Antibody substitutions at the surface of ribosomal protein uL24

The target was uL24, a protein of the large ribosomal subunit, from Chloroflexota. The site spanned several strands and loops, mixing charged side chains with hydrophobic patches. The binder was an antibody Fv, whose heavy chain (HC) and light chain (LC) are each numbered sequentially; residues without either label belong to the target. All structures and binding effects here were computed, and none was observed in an experiment.

Target sequence: MAAKIRRNDTVYVAAGKDRGKRGTVERVIPSKSRVVVQGVNIIKKHQRPQPGVRQGGIIEMPNPLHISNVRLICPHCDKAVRVSFGTLEDGRKVRRCKTCNETID

Starting antibody: VH: EVKLVESGGGLVQPGGSLRLACATSGFTFKKYDMSWVRQPPGKALEWLGFIQSEEYGDTTEYSASVKGRFTISRDNSQSSLYLQMNTLRAEDSATYYCARESRRIYGALAYWGQGTLVTVSA VL: DIVMTQSPSSLAVSAGEKVTMNCKSSQSAKLDGFVMDFLAWYQQKPGQSPKLLIYWASTRQSGVPDRFTGSGSGTDFALTISSVQAEDLAVYYCKQSVSYMTFGGGTKLEIK

In silico complex, binder last:
Amino acid sequence: MAAKIRRNDTVYVAAGKDRGKRGTVERVIPSKSRVVVQGVNIIKKHQRPQPGVRQGGIIEMPNPLHISNVRLICPHCDKAVRVSFGTLEDGRKVRRCKTCNETID
Amino acid sequence: EVKLVESGGGLVQPGGSLRLACATSGFTFKKYDMSWVRQPPGKALEWLGFIQSEEYGDTTEYSASVKGRFTISRDNSQSSLYLQMNTLRAEDSATYYCARESRRIYGALAYWGQGTLVTVSA
Amino acid sequence: DIVMTQSPSSLAVSAGEKVTMNCKSSQSAKLDGFVMDFLAWYQQKPGQSPKLLIYWASTRQSGVPDRFTGSGSGTDFALTISSVQAEDLAVYYCKQSVSYMTFGGGTKLEIK
């Protein structure tokens, strides 16, 4: 399945406590329809005490967002856009900005 | 500017002791976890242990290779980190680095000193 | 203890070539409840201290050129340099931080 959001995209957060923020996609988790966005949805979790893990165990980490809660920022028009898909002559799948009609990939 | 400067390296006989220091500046030392890492000449990096920030009680953990022989401590009022090395062996010969963990990224060693050389030989 | 195995131990390439080096951990580099791997890459140029390149397996440290790419998850990781430059001559180390910290044996990159 062609992915609307890929690693290194700039995305706009459309819902939740970080609504309105932009960030770079650090990781895509296709099996759960989630993405990790740099600097967005930061959580603090207590890690259970274990050998070799620091005591007090609070770890900050970006928590994944559902892909439906982000929108691609088109690098050409710098707006949160929807994408369509095309196939190049060599068979590669590409994303196209529905707003400015430029190839994103 | 974050700076870490190791000192106290030198030549020592097997069975001897040596105390290394890491002088720090450019950050609030007591708020950061610190690590010691060594590298024998021409060989890989080896993590030795860490000491947690003041908030977590300056607690320490050690690698198995040095546990019981090495002691990490800190003086938060002087922004200094120490490594006390006892019962030294030839295999402890290495360049010793201090490193500061990232405040927000668990386990990432973002800042390193230049290292100080320890040579253990008869 | 978690053992980190890097391969190859050394390689030589011409400037401009793409290189990939591998890092395998004996146990998962994830902690329960966290999605990110606690896997970092360090660069050590001749005569210098190590420099953090990549953390969380794939996140570039500030100031690291985008020709450096970290990938992988769980136990299998890779560092790729898309177009090697002369200043990339170094030994590259991976490190896990889920249980104590363990460095790999390093991959030495030489430029022909």
């Amino acid at each position: 399945m062609a992915a609307k959001i890929r690693r290194n995209d700039t995305v706009y957060v459309a819902a939740g406590k970080d609504r309105g923020k932009r960030g770079t996609v650090e990781r895509v988790i296709p099996s759960k329809s989630r993405v990790v966005v740099q600097g967005v949805n930061i959580i603090k979790k207590h890690q259970r005490p274990q050998p070799g893990v620091r005591q007090g165990g609070i770890i900050e980490m970006p928590n994944p967002l559902h892909i439906s809660n982000v929108r691609l920022i088109c690098p050409h028009c710098d707006k949160a856009v929807r994408v369509s898909f095309g196939t190049l002559e060599d068979g590669r799948k590409v994303r196209r900005c529905k707003t400015c009609n430029e190839t994103i990939d | 500017e974050v700076k870490l400067v190791e000192s106290g390296g030198g030549l020592v006989q097997p069975g001897g002791s040596l105390r290394l220091a890491c002088a720090t500046s450019g950050f609030t030392f007591k708020k950061y976890d610190m690590s010691w890492v060594r590298q024998p000449p021409g060989k890989a990096l080896e993590w030795l242990g860490f000491i947690q920030s003041e908030e977590y009680g300056d607690t320490t953990e050690y690698s198995a290779s040095v546990k019981g022989r090495f002691t990490i401590s800190r003086d938060n009022s002087q922004s200094s980190l120490y490594l006390q090395m006892n019962t030294l062996r030839a295999e402890d010969s290495a360049t010793y680095y201090c490193a500061r963990e990232s405040r927000r990224i668990y386990g990432a060693l973002a800042y390193w000193g230049q290292g100080t050389l320890v040579t253990v030989s008869a | 203890d978690i053992v980190m195995t890097q391969s190859p131990s050394s390689l030589a390439v011409s400037a401009g070539e793409k290189v990939t080096m591998n890092c395998k951990s004996s146990q998962s580099a994830k902690l329960d409840g966290f999605v990110m791997d606690f896997l970092a890459w360090y660069q050590q140029k001749p005569g210098q201290s190590p420099k953090l390149l990549i953390y969380w397996a794939s996140t570039r440290q500030s100031g690291v050129p985008d020709r450096f790419t970290g990938s992988g998850s769980g136990t299998d990781f890779a560092l790729t340099i898309s177009s090697v430059q002369a200043e990339d001559l170094a030994v590259y180390y991976c490190k896990q931080s889920v249980s104590y910290m363990t460095f790999g044996g390093g991959t030495k990159l030489e430029i022909k």

Each candidate was built from the incumbent, the best design so far, and compared with it. The starting antibody held that role first.

The first candidate put tyrosine in place of HC Glu101, which formed a salt bridge with Arg54 from CDR-H3. Predicted affinity decreased. The model could not place the complex reliably, but losing a negative partner for the arginine was a plausible cause.

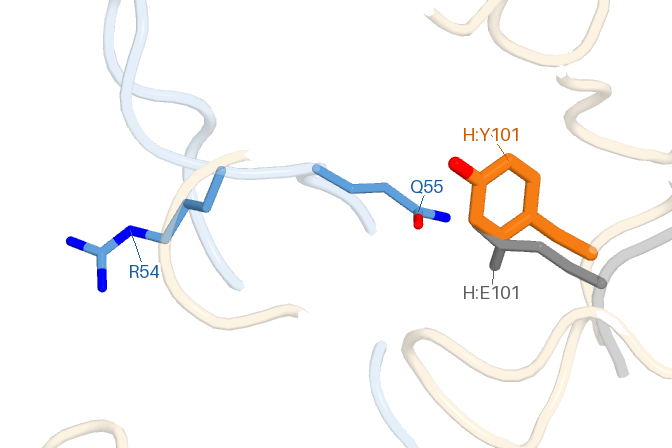
Tyrosine in place of HC Glu101 near Arg54 and Gln55, with the old side chain gray, the new one orange and target residues blue, as in all close-ups. These views use one predicted model apiece and draw its polar contacts as dashes; a bond that most other predictions lack is treated as absent in the text.

Next came methionine in place of LC Phe34, a CDR-L1 residue resting against Lys45, Ile59 and Met61. This candidate was predicted to bind worse. Its position on the target was uncertain; a flexible chain may have covered that patch less well than a broad ring.

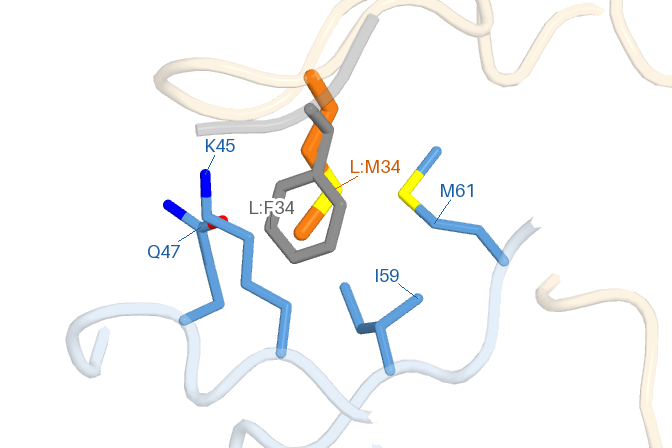
Methionine in place of LC Phe34, with Lys45, Gln47, Ile59 and Met61.

Serine was tried in place of HC Asp33, which lay against Arg54 and made a second salt bridge to it. The substitution was predicted to be tolerated, without displacing the incumbent. No dependable pose emerged, though the result suggested that this charge was dispensable.

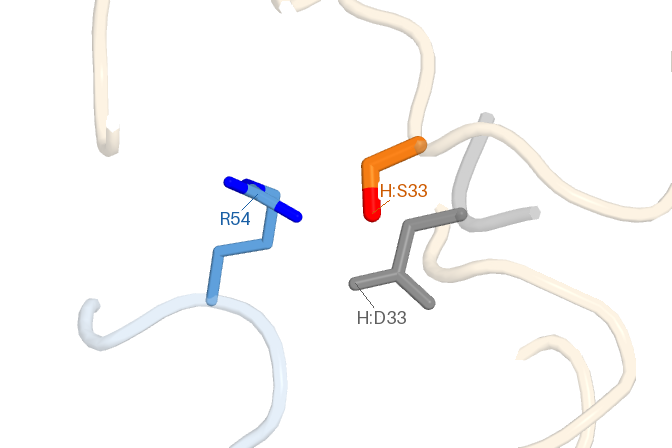
Serine in place of HC Asp33, beside Arg54.

Aspartate went in place of HC Tyr106, which touched Arg54 and Ile59 and hydrogen-bonded to the Arg54 backbone. The candidate came out behind in the prediction. Its contacts could not be established, but a short carboxylate would probably offer neither the ring's reach nor its nonpolar surface.

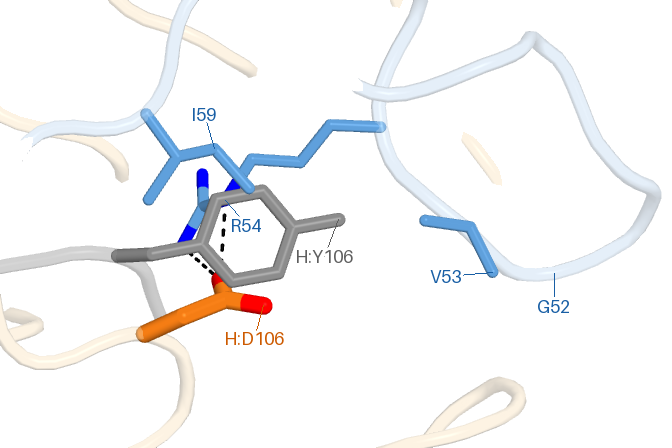
Aspartate in place of HC Tyr106, with Gly52, Val53, Arg54 and Ile59.

Another candidate had asparagine in place of LC Leu31, which leaned on Gln47. Predicted affinity fell, and the binding geometry was unresolved. Leucine may have supplied nonpolar contact that a small amide could not.

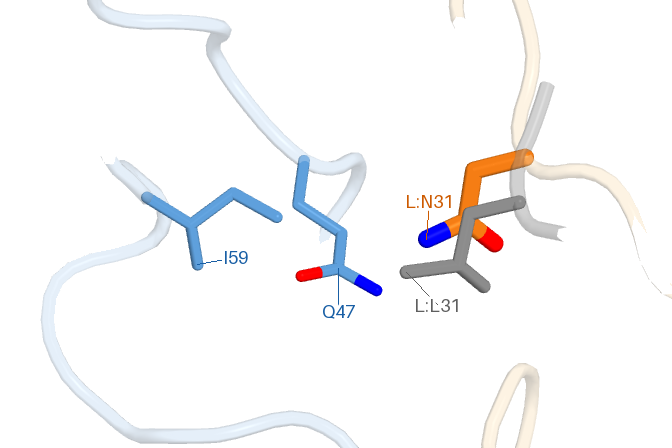
Asparagine in place of LC Leu31, near Gln47 and Ile59.

Tyrosine in place of LC Asp37 took away an acid that paired with Arg27. It was predicted to be damaging. With no trustworthy pose, the lost charge and the added bulk could not be told apart as causes.

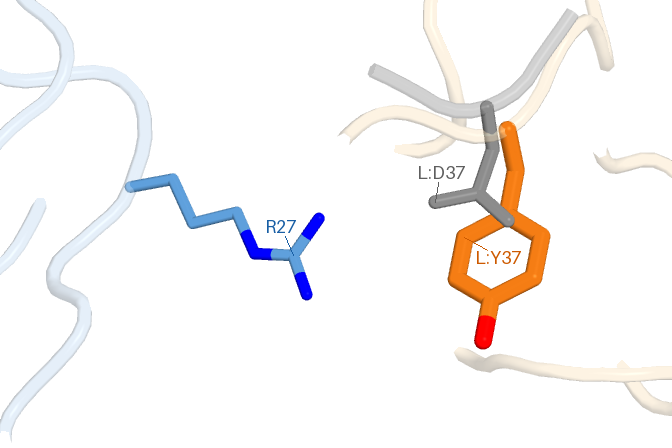
Tyrosine in place of LC Asp37, beside Arg27.

One candidate combined histidine in place of LC Val35 with leucine in place of LC Met36. The valine touched Pro64 and hydrogen-bonded through its backbone to Arg27, while the methionine lay against Arg27 and Met61. The pair was predicted to bind worse. The complex was poorly defined, and neither substitution could be singled out.

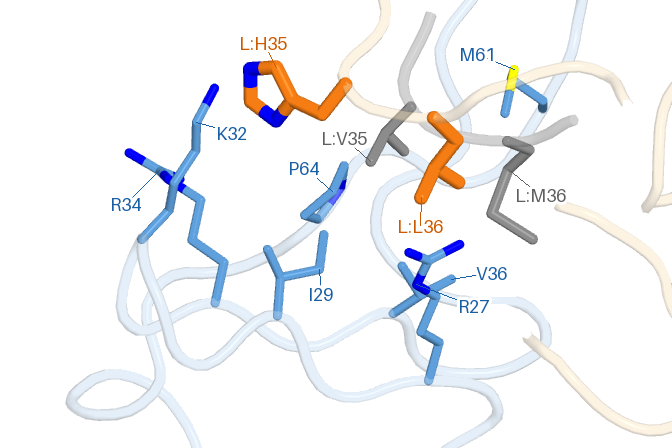
Histidine in place of LC Val35 and leucine in place of LC Met36, with target residues including Arg27, Val36, Met61 and Pro64.

Lysine in place of HC Thr28 was paired with serine in place of LC Lys30. The threonine had no lasting target contact, and the original lysine sat near the similarly charged Arg27. Predicted affinity stayed about level, so the incumbent remained. The pose was uncertain, and any relief of repulsion brought no evident net gain.

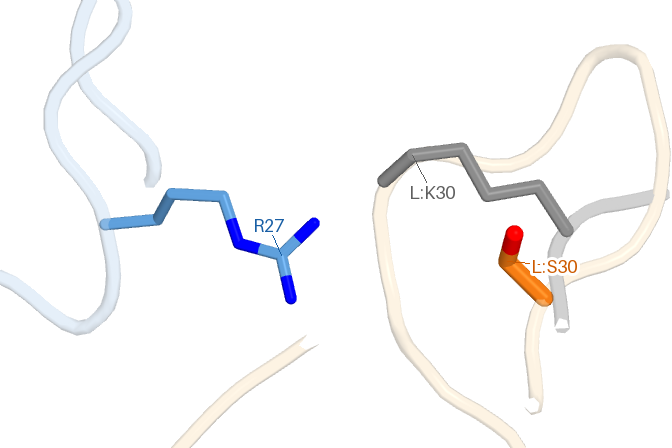
Serine in place of LC Lys30, near Arg27.

Histidine was then put in place of LC Leu31, the neighbor of Gln47. This candidate came out behind in the prediction, without a well-defined pose. Two more polar residues of different shapes had now fared poorly, hinting that leucine's aliphatic surface mattered.

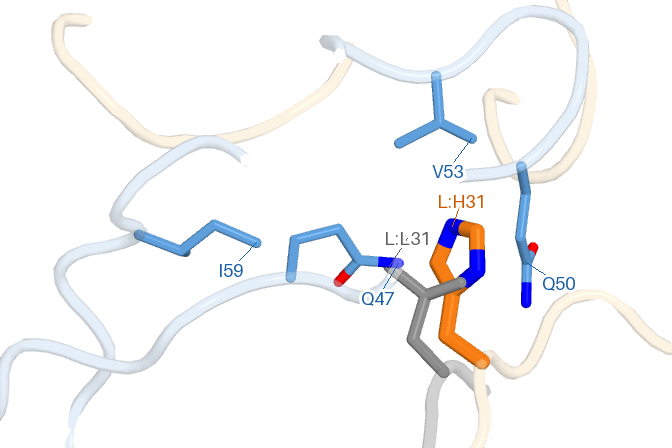
Histidine in place of LC Leu31, with Gln47, Gln50, Val53 and Ile59.

Methionine went in place of LC Gly33, whose backbone hydrogen-bonded to Lys45. The candidate was predicted to bind worse. No reliable arrangement was found, but glycine permits backbone angles that other residues resist, and the loop may have needed them.

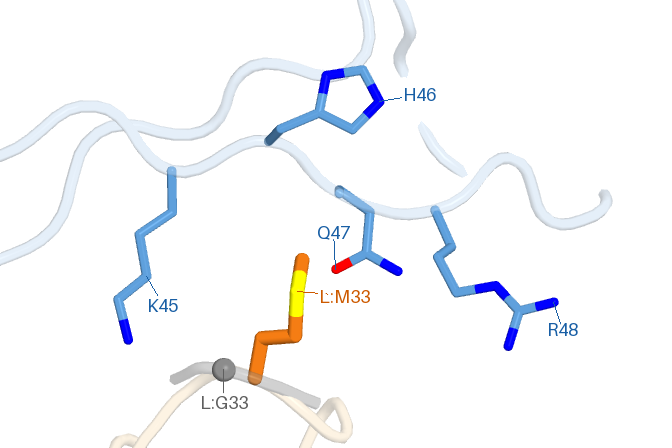
Methionine in place of LC Gly33, with Lys45, His46, Gln47 and Arg48.

In CDR-L2, alanine was tried in place of LC Ser58, whose backbone hydrogen-bonded to Arg7. Predicted affinity increased, and this candidate became the incumbent. The alanine rested against Arg27, LC Phe34 reached Ile43, LC Arg60 touched Arg7, and the backbone bond to Lys45 passed from LC Gly33 to LC Asp32. Arg27 lost both its unfavorable neighbor LC Lys30 and its salt bridge with LC Asp37. Removing one hydroxyl apparently let the light chain settle differently, showing how far a small substitution can reach.

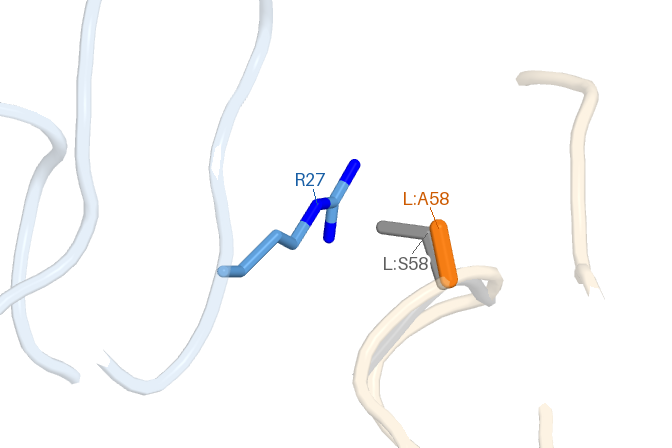
Alanine in place of LC Ser58, superimposed in one pose beside Arg27.

Glutamine followed in place of LC Asp32, now the backbone partner of Lys45. Predicted affinity decreased sharply, and the complex could not be modelled with confidence. A backbone bond alone did not explain this; the aspartate may have shaped the loop or complemented nearby positive charge.

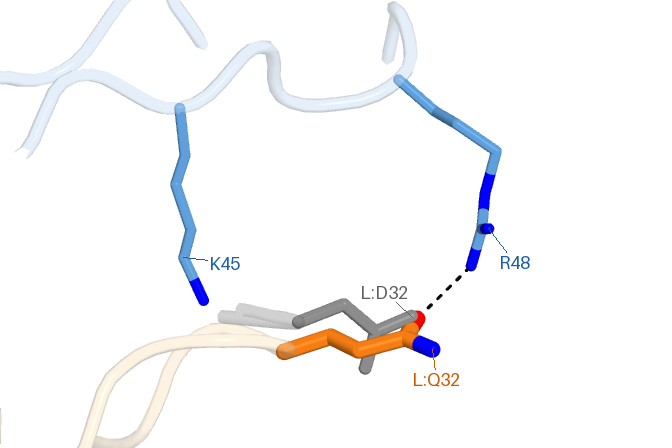
Glutamine in place of LC Asp32, near Lys45 and Arg48.

The next candidate carried lysine in place of HC Thr28, which had no regular target contact, and serine in place of LC Ala58, which touched Arg27. It came out far behind in the prediction, with an uncertain pose. Undoing the alanine was the likelier cause, given its earlier effect alone, although the lysine could have contributed.

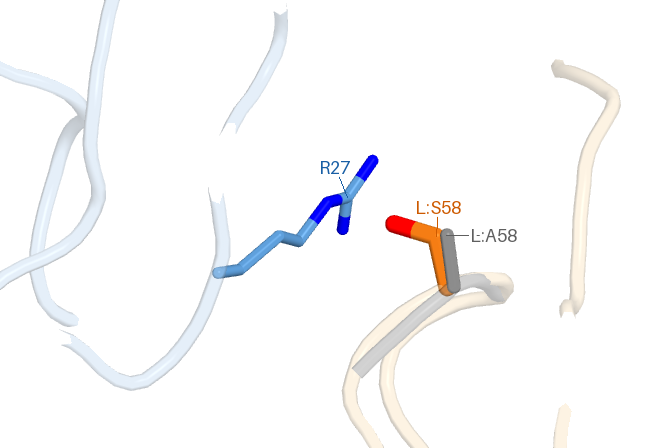
Serine in place of LC Ala58, superimposed in one pose beside Arg27.

Phenylalanine in place of HC Tyr56 was combined with leucine in place of HC Ala108. The tyrosine lay on the target's Gly56 and Gly57, while the alanine made no consistent contact. The pair was predicted to be advantageous, and both were carried into the new incumbent. The phenylalanine stayed on Gly56, and the leucine likewise had no steady target partner. LC Phe34 added Glu60, while HC Asp33 stopped packing against Arg54 and LC Ala58 left Arg27. A less polar ring might have suited the glycine surface, or the leucine might have steadied CDR-H3, but neither was tested alone.

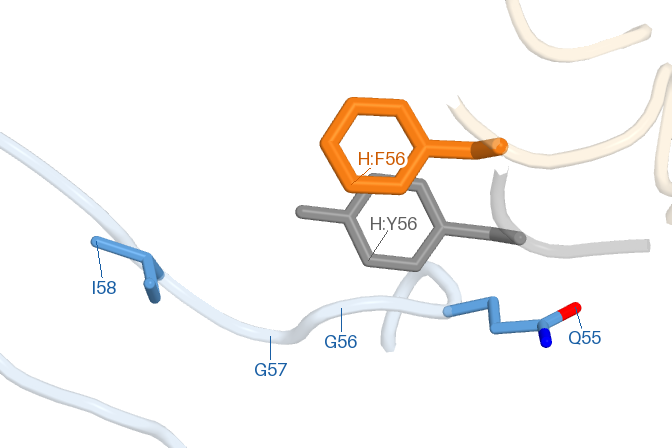
Phenylalanine in place of HC Tyr56, with the target's Gln55, Gly56, Gly57 and Ile58.

Tyrosine was placed next in CDR-H2, in place of HC Gln52, which touched Arg54 and hydrogen-bonded to the Gln55 backbone. This was predicted to be severely damaging. No convincing pose resulted; a rigid ring probably could not reproduce the amide's bond and may have crowded the target loop.

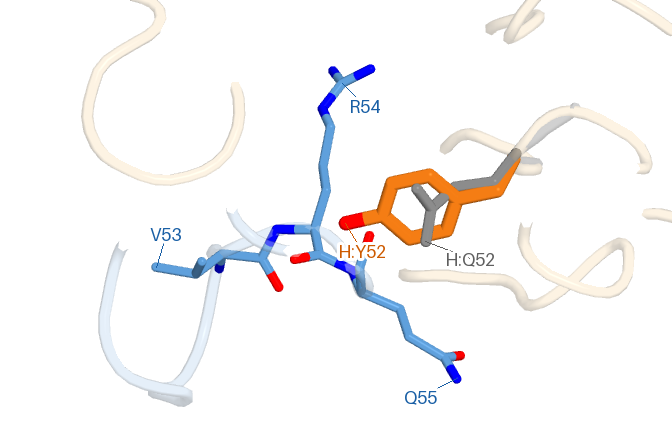
Tyrosine in place of HC Gln52, superimposed in one pose with Val53, Arg54 and Gln55.

Leucine went in place of LC Arg60, which pressed against Arg7 and so put two positive charges close together. The candidate was predicted to bind better and took over as the incumbent. Leucine kept the contact with Arg7, presumably preserving the packing while ending the repulsion. Elsewhere, HC Phe56 reached Ile58, HC Tyr106 touched Gln55, and the LC Tyr100 backbone bonded to Arg54, while LC Asp32 gave up its bond to Lys45.

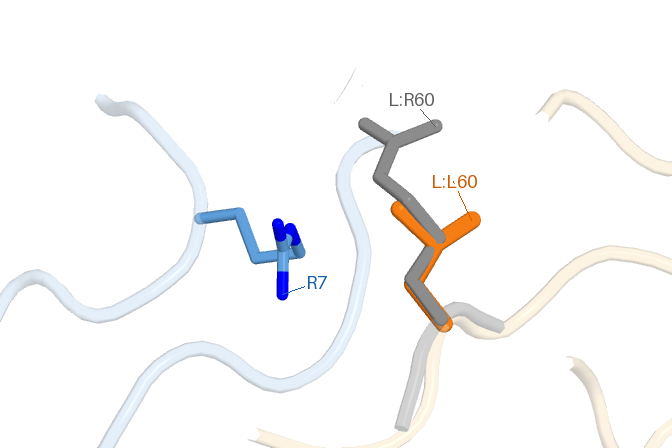
Leucine in place of LC Arg60, beside Arg7.

Tryptophan was tried in place of HC Asp33, which by then touched Gln55 and hydrogen-bonded to its backbone. Predicted affinity decreased. The indole lay on Arg54 instead, HC Phe50 lost Gly52, and HC Gln52 lost both its Arg54 contact and its bond to Gln55. Since serine had been tolerated in an earlier design, bulk seemed a likelier problem than the missing charge.

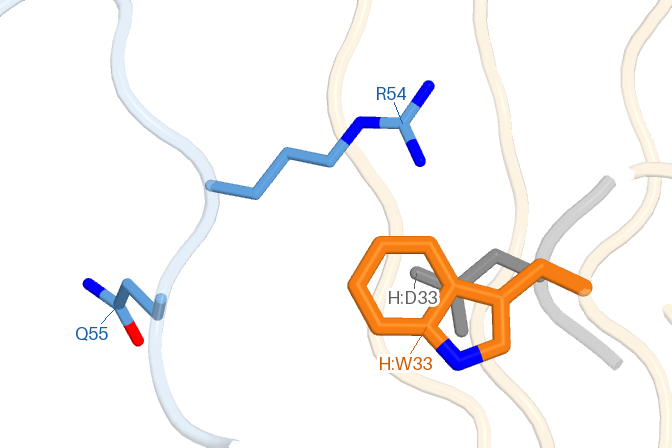
Tryptophan in place of HC Asp33, with Arg54 and Gln55.

Valine in place of HC Tyr106 came together with asparagine in place of LC Met101. The tyrosine touched Arg54, Gln55 and Ile59 and bonded to the Arg54 backbone, and the methionine also lay against Arg54. The candidate came out behind in the prediction. Valine kept only Ile59, and asparagine held no steady contact. HC Asp33 traded its Gln55 contacts for a salt bridge with Arg54, and HC Gln52 lost a bond to the Gly56 backbone. The salt bridge apparently could not compensate for thinner packing around the arginine, though each substitution's share was unknown.

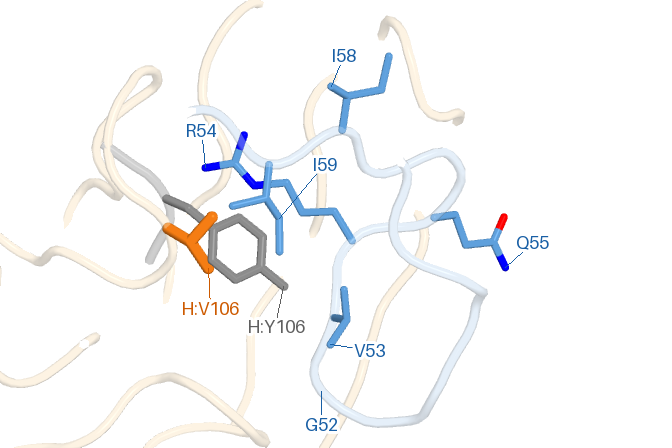
Valine in place of HC Tyr106, with target residues including Arg54, Gln55 and Ile59.

The best design overall therefore carried LC Ala58, HC Phe56, HC Leu108 and LC Leu60. It was predicted to bind far better than the starting antibody, and its interface was modelled with confidence.

Final antibody: VH: EVKLVESGGGLVQPGGSLRLACATSGFTFKKYDMSWVRQPPGKALEWLGFIQSEEFGDTTEYSASVKGRFTISRDNSQSSLYLQMNTLRAEDSATYYCARESRRIYGLLAYWGQGTLVTVSA VL: DIVMTQSPSSLAVSAGEKVTMNCKSSQSAKLDGFVMDFLAWYQQKPGQSPKLLIYWAATLQSGVPDRFTGSGSGTDFALTISSVQAEDLAVYYCKQSVSYMTFGGGTKLEIK

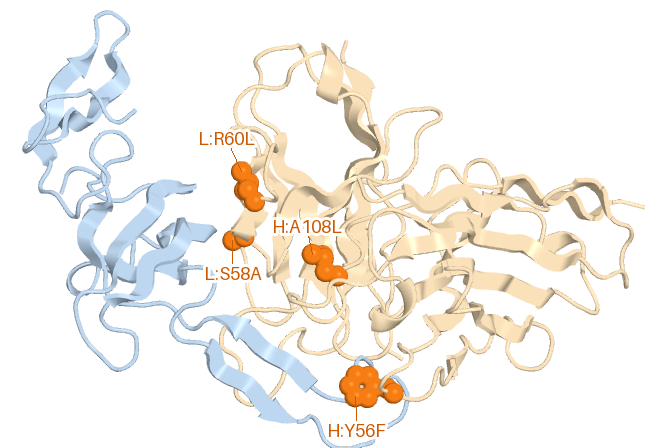
The whole final complex, with the target pale blue, the binder pale orange and side chains that differ from the start as orange spheres.

Taken together, the predictions favored enclosing Arg54 and Gln55, with an acid at HC 101, tyrosine at HC 106, glutamine at HC 52 and a small polar residue at HC 33. HC Phe50, LC Tyr100 and LC Met101 completed that enclosure, and HC Phe56 lay over Gly56 and Ile58. The hydrophobic patch around Ile59 and Met61 favored an aromatic ring at LC 34, supported in the model by LC Met36, LC Phe38 and LC Trp56. At the edge, Glu26 paired with HC Arg104 and Arg7 with LC Asp66, though neither pairing was tested.

The predictions also favored alanine at LC 58 and a neutral, nonpolar residue at LC 60, along with keeping LC Leu31, LC Asp32, LC Gly33 and LC Asp37. They argued against large rings at HC 33 or HC 52, short side chains at HC 106, and a positive charge beside Arg7.